User: A phenylalanine sits beside an arginine on a helix of PilT, the twitching motility protein from Rothia. What does a nanobody need to fit the surface around it?

The target is MSLLDVFLVDTSVLVEAHRRYYAHDIVPSYWRWLHNEIAQQGRIMSIIPVYQELIAGKDELAQWVAERKEYFKSLTAESIGAFREVANWAQNKDQYKQTAKNEFLSVADSSLVAFAKAHDYTVVTLEQPAPESKNRILIPDACHAHGVKYCDPFEMMRALGGSI

The starting nanobody is EVQLVESGGGLVQPGGSLTLSCAASGSTSGLDSMAWYRQAPGKKRELVAEIALGNLIFYMDSVKGRFTISRDNAKNSVYLQMNSLRAEDTAVYYCAAGAVYYVDKDLWHWGQGTLVTVSS

Advisor: That residue is target Phe83, met by binder Leu56 and Phe58 from CDR2 and Val100 from CDR3. Its neighbour, target Arg84, forms a salt bridge with binder Glu50. Numbering runs sequentially along each chain and follows no antibody scheme. All the structures and binding outcomes here are computed predictions, and none is measured.

User: Binder Leu56 rests against target Pro49, Leu75 and Phe83. What does Leu56Ile do?

Advisor: The mutant is a far poorer predicted binder than the starting design, which remains the current lead. It has no reliable placement on the target, so its contacts cannot be read. Isoleucine is as large and greasy as leucine but branches nearer the backbone, suggesting that shape matters here.

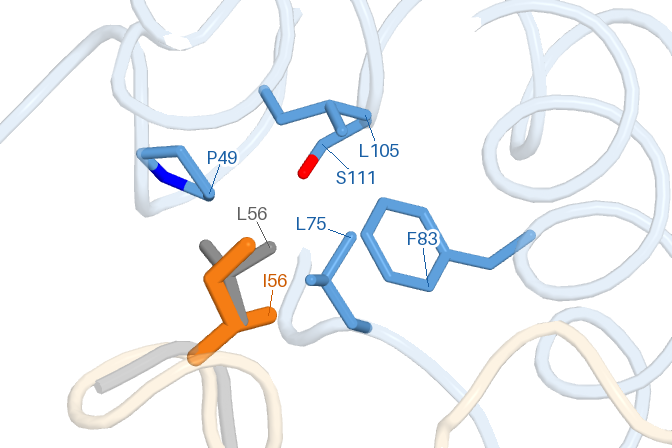
Leu56Ile is laid onto the lead's pose near target Pro49, Leu75 and Phe83, with the old side chain gray, the new one orange and target residues blue. These views use one predicted model apiece and draw its polar contacts as dashes; the description keeps to bonds found in a majority of the models.

User: Next door, binder Ile57 only grazes target Leu75. How does Ile57Leu fare?

Advisor: This swap is expected to hurt badly, and the complex becomes uncertain. So slight a contact does not explain the loss; isoleucine may instead support the conformation of CDR2.

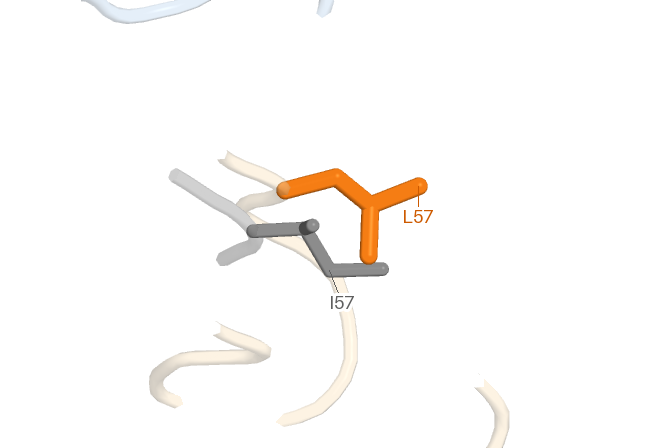
Ile57Leu is shown with no target residue close enough to draw.

User: In CDR3, binder Tyr101 lies against target Ala87 and Gln91 and makes a backbone hydrogen bond to Asn88. What about Tyr101Phe?

Advisor: Predicted binding is far poorer, with no dependable pose. The swap removes only the hydroxyl, so a polar tip may suit this partly polar stretch of helix, although the contacts show no specific partner for it.

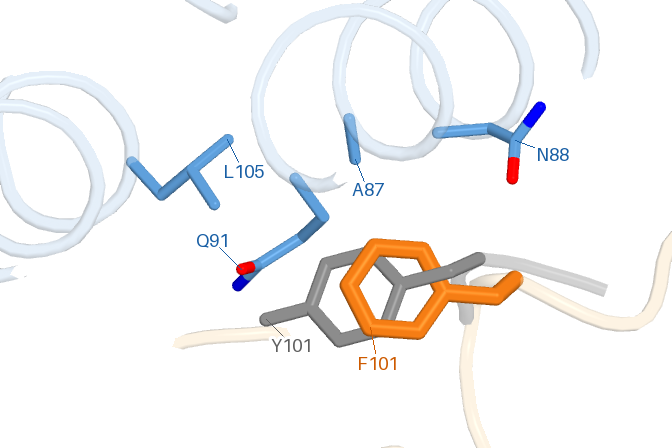
Tyr101Phe appears beside target Ala87, Asn88 and Gln91.

User: And Tyr101Trp, against the same target residues?

Advisor: It too gives a much poorer predicted binder, and no trustworthy arrangement emerges. An aromatic ring alone seems insufficient, and the larger indole may fit awkwardly along the helix.

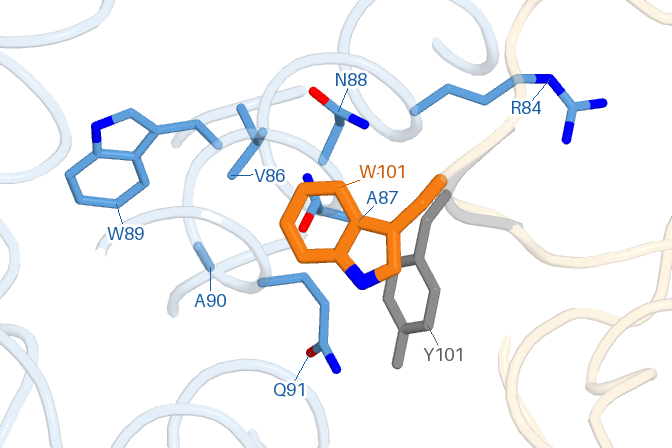
Tyr101Trp is overlaid on the lead's pose by target Ala87, Asn88 and Gln91.

User: Binder Phe58 touches target Leu75, Thr76, Ser79, Ile80 and Phe83. What happens with Phe58Arg?

Advisor: Expect it to hurt binding greatly. The mutant cannot be placed with confidence, plausibly because a long, charged side chain is ill suited to this largely nonpolar spot where a target loop meets the helix.

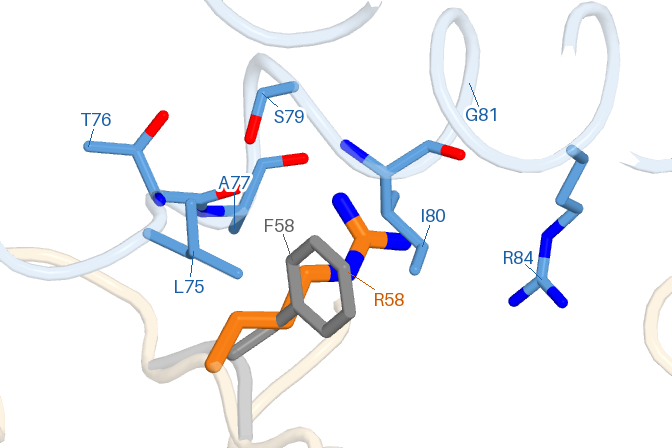
Phe58Arg is laid onto the lead's pose near target Leu75, Thr76 and Ile80.

User: Back at binder Leu56, among target Pro49, Leu75 and Phe83, what does Leu56Tyr give?

Advisor: A far poorer predicted binder, whose position on the target is unresolved. The phenol ring may be too bulky or too polar for the space leucine occupies.

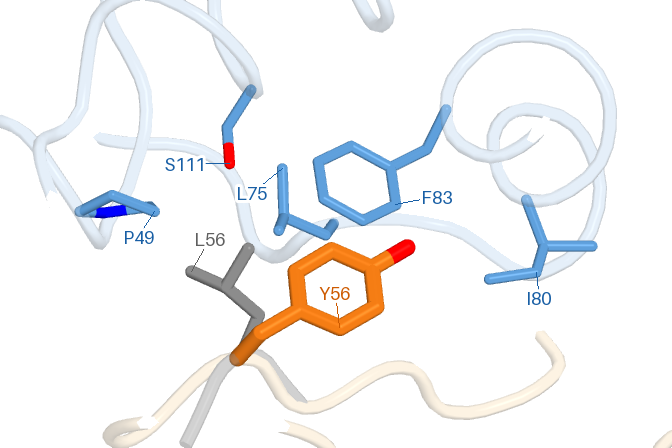
Leu56Tyr is superimposed on the lead's pose beside target Pro49, Leu75 and Phe83.

User: Phe58Tyr adds a hydroxyl to the binder ring lying against target Leu75, Ile80 and their neighbours. How does it compare?

Advisor: It is a poorer predicted binder than the current lead, though the drop is smaller than with arginine. Its pose is again doubtful. There may be little room for an extra atom, or no partner for a buried hydroxyl.

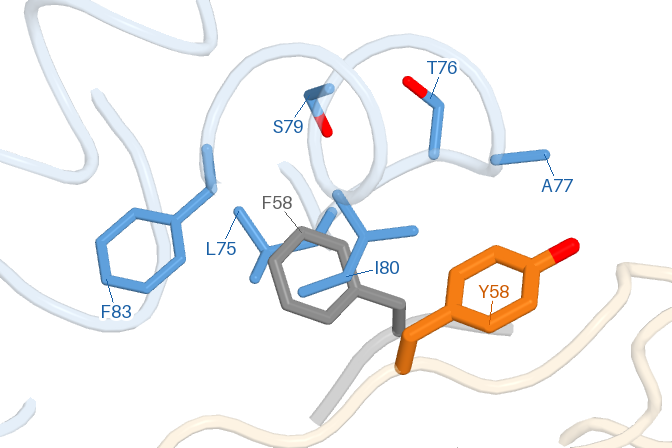
Phe58Tyr is shown with target Leu75, Thr76, Ile80 and Phe83.

User: Binder Trp108, in CDR3, leans on target Arg84. What does Trp108Asp do?

Advisor: The swap is expected to hurt severely, and it leaves no credible model of the complex. Aspartate could in principle pair with arginine, but it is short, and losing the large ring may also unsettle CDR3.

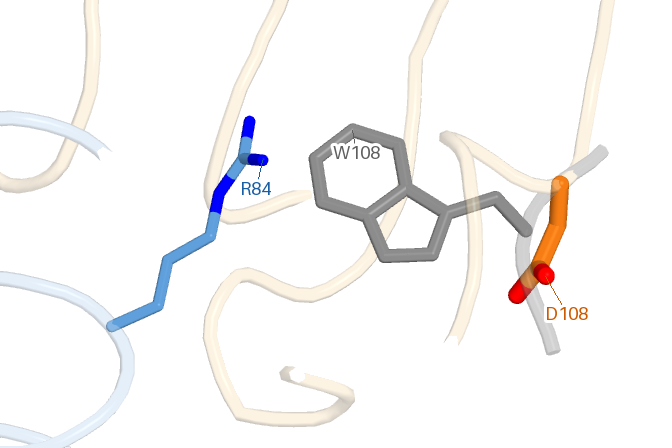
Trp108Asp is drawn next to target Arg84.

User: Phe58Ala removes the binder ring that meets target Leu75, Thr76, Ser79, Ile80 and Phe83. What follows?

Advisor: This mutant is a far better predicted binder and becomes the current lead. Ala58 still touches target Leu75, Thr76 and Ile80, while the interface shifts around it. Binder Leu56 gains target Ile80, binder Val103 reaches target Asn88, and binder Val100 makes a backbone hydrogen bond to target Arg84. Binder Leu47, Leu53 and Leu56 lose touch with target Ile80, Leu105 and Pro49, respectively.

Since phenylalanine, tyrosine and arginine all trail alanine, the likely reading is that bulk here crowds the target, and a methyl group lets the surfaces settle together.

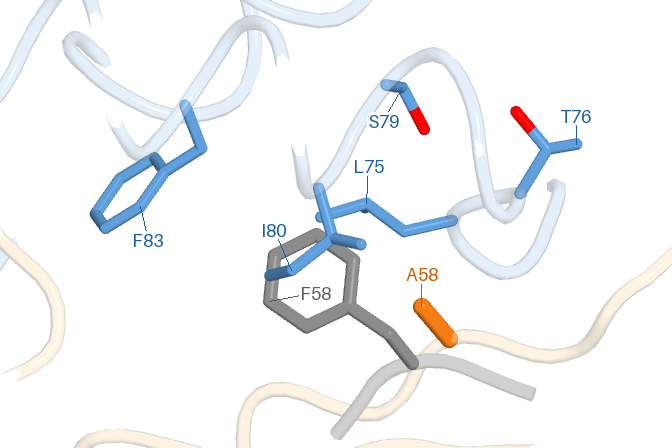
Phe58Ala appears among target Leu75, Thr76, Ser79, Ile80 and Phe83.

User: Binder Tyr59, in CDR2, shares a backbone-to-backbone hydrogen bond with target Ala77. What about Tyr59Trp?

Advisor: Predicted binding is essentially unchanged, so the current lead keeps tyrosine. Trp59 bonds to the backbones of both target Leu75 and Ala77. Because these links use main-chain atoms, exchanging one aromatic side chain for another probably matters little.

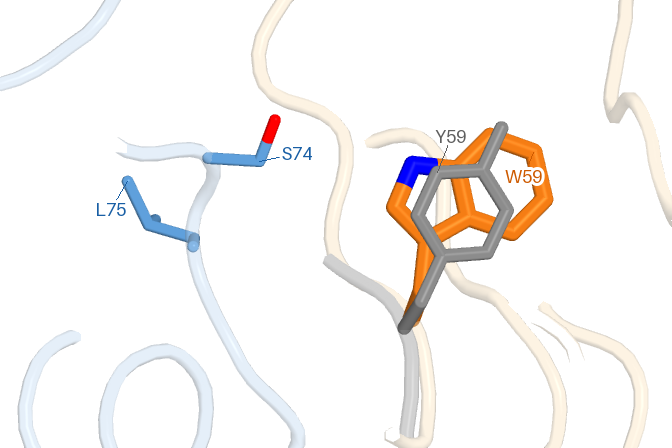
Tyr59Trp is shown alongside target Ser74 and Leu75.

User: Binder Lys105, in CDR3, sits near target Arg84, which is also positive. How does Lys105Leu fare?

Advisor: It is expected to help, and it joins Phe58Ala in the current lead. The new leucine only brushes Arg84. Elsewhere, binder Leu53 regains the target's own Leu105, while Arg84 loses its hydrogen bond with binder Val100 and its contact with binder Trp108. With so little packing from the new side chain, relief of charge repulsion is the likeliest cause.

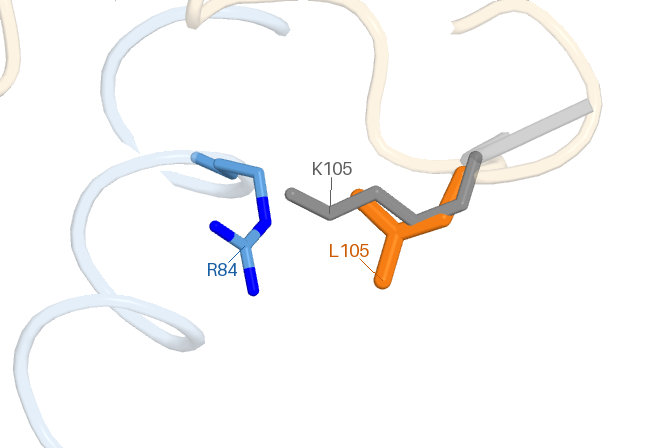
The binder's Lys105Leu is drawn beside target Arg84.

User: Binder Tyr101 still touches target Ala87 and Gln91 and bonds to Asn88. What does Tyr101Arg do?

Advisor: It makes a poorer predicted binder than the current lead. Arg101 keeps all those contacts, and target Arg84 even gains a hydrogen bond from binder Tyr37 and a contact with binder Val100. The contacts therefore do not explain the drop. Taken with the phenylalanine and tryptophan mutants, it hints that tyrosine's particular combination of ring size and polar tip suits this position.

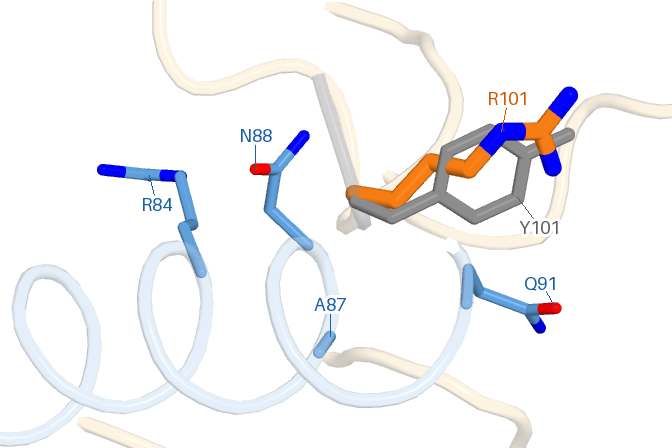
Tyr101Arg appears with target Arg84, Ala87, Asn88 and Gln91.

User: What about Ile57Thr, at the binder position that just skims target Leu75?

Advisor: Predicted binding falls steeply, and the mutant finds no convincing placement. Threonine keeps the early branch while leucine keeps the greasy bulk, yet neither substitutes for isoleucine. CDR2 may need both properties to hold its shape.

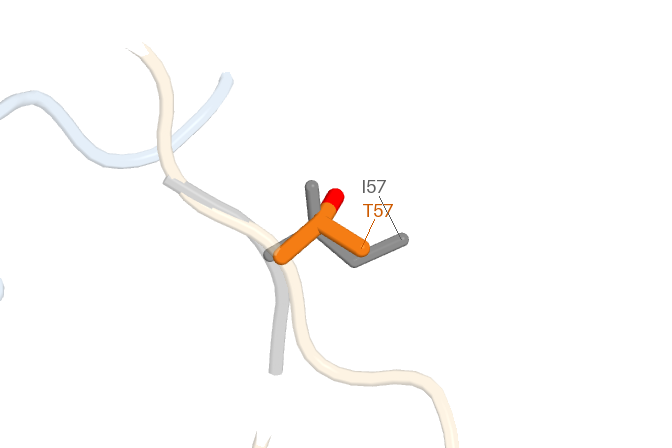
Ile57Thr is laid onto the lead's pose, with no target residue near enough to draw.

User: Binder Leu53, in CDR2, now contacts target Phe83 and Leu105. How does Leu53Trp compare?

Advisor: The mutant is a much poorer predicted binder. Trp53 retains target Leu105 but loses Phe83, which suggests that the broad, rigid ring cannot nestle against both as leucine does.

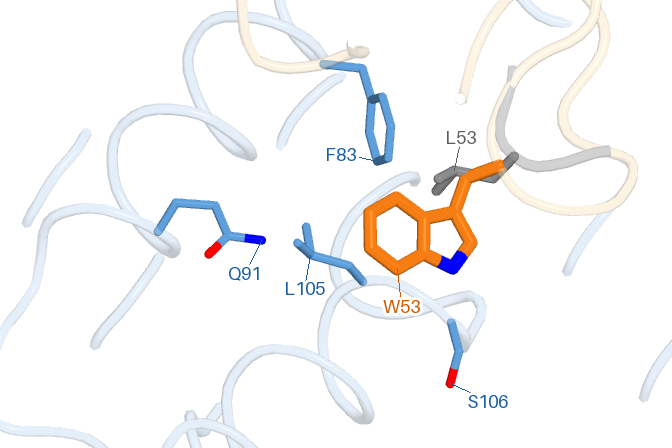
Leu53Trp is shown near target Phe83, Gln91 and Leu105.

User: Binder Val103, in CDR3, lies against target Arg84, Glu85 and Asn88. What does Val103Thr change?

Advisor: Expected binding stays about level, and valine remains in the current lead. Thr103 touches the same residues, and binder Tyr101 adds a contact with target Asn88. Threonine has nearly valine's shape, and these polar surroundings can probably accommodate its hydroxyl.

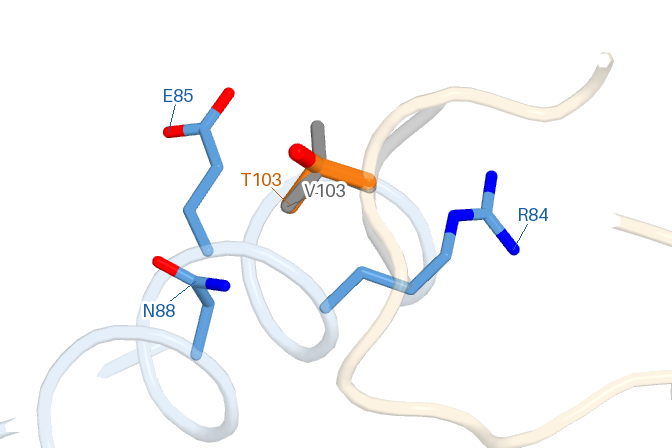
Val103Thr is drawn with target Arg84, Glu85 and Asn88.

User: In the current lead, binder Leu56 touches target Pro49, Leu75 and Phe83. What happens with Leu56Asn?

Advisor: That swap is expected to hurt a great deal, and the pose becomes unreliable. Asparagine resembles leucine in outline but brings an amide to a nonpolar patch. Alongside the isoleucine and tyrosine results, this implies that the position needs both leucine's shape and its hydrophobicity.

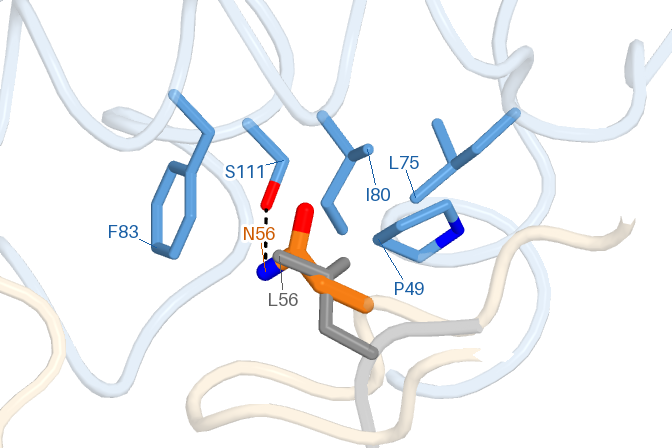
Leu56Asn appears among target Pro49, Leu75, Ile80 and Phe83.

User: Binder Val100 rests on target Phe83. And Val100Pro?

Advisor: The result is a poorer predicted binder. Pro100 makes only glancing contact with target Phe83, Arg84 and Ala87. Binder Tyr101 gains a contact with target Asn88, but binder Tyr59 loses the backbone hydrogen bond it makes with target Leu75 in the current lead. Proline's constrained backbone may reshape CDR3 and loosen the fit against Phe83.

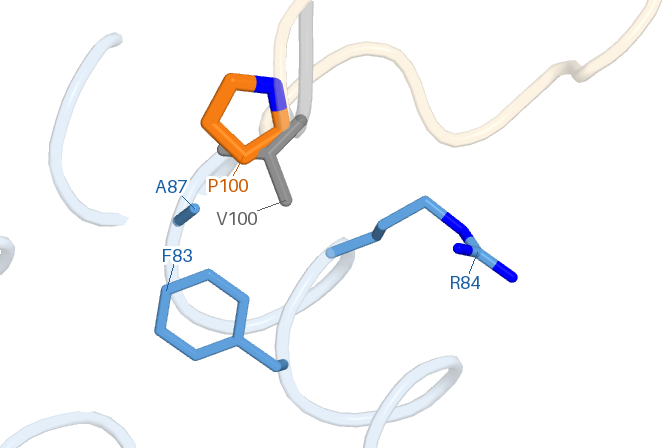
Val100Pro is shown beside target Phe83, Arg84 and Ala87.

User: Which design ranks highest overall?

Advisor: The one carrying Phe58Ala and Lys105Leu. It is a far better predicted binder than the start, though confidence in its modelled interface is only moderate.

Its sequence is EVQLVESGGGLVQPGGSLTLSCAASGSTSGLDSMAWYRQAPGKKRELVAEIALGNLIAYMDSVKGRFTISRDNAKNSVYLQMNSLRAEDTAVYYCAAGAVYYVDLDLWHWGQGTLVTVSS

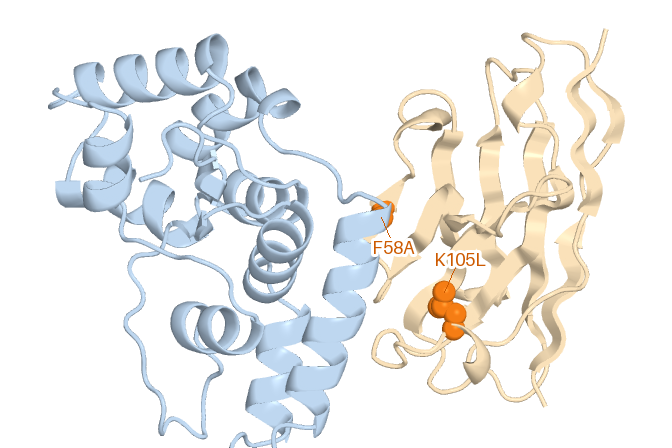
The whole final complex shows the target in pale blue and the binder in pale orange, with the Phe58Ala and Lys105Leu side chains as orange spheres.

User: So what does this target want from a binder?

Advisor: The predictions favor modestly sized nonpolar side chains around target Leu75, Ile80 and Phe83. On the binder, that means leucines at 53 and 56, valine at 100 and a small alanine at 58, with isoleucine kept at 57 despite its slight contact.

Along the polar part of the helix, the top model pairs binder Glu50 with target Arg84 and sets binder Tyr101 against target Ala87, Asn88 and Gln91. Uncharged leucine is preferred to lysine at binder position 105, near Arg84. There is some latitude at binder position 103, which takes valine or threonine, and at 59, where tyrosine or tryptophan bonds through the backbone.

The predictions argue against large side chains at binder position 58, bulky rings at 53 or 56, altered branching or added polarity at 56 or 57, proline at 100, any of the tested replacements for Tyr101, and aspartate in place of Trp108. On this surface, fit appears to count for more than side-chain size or added contacts.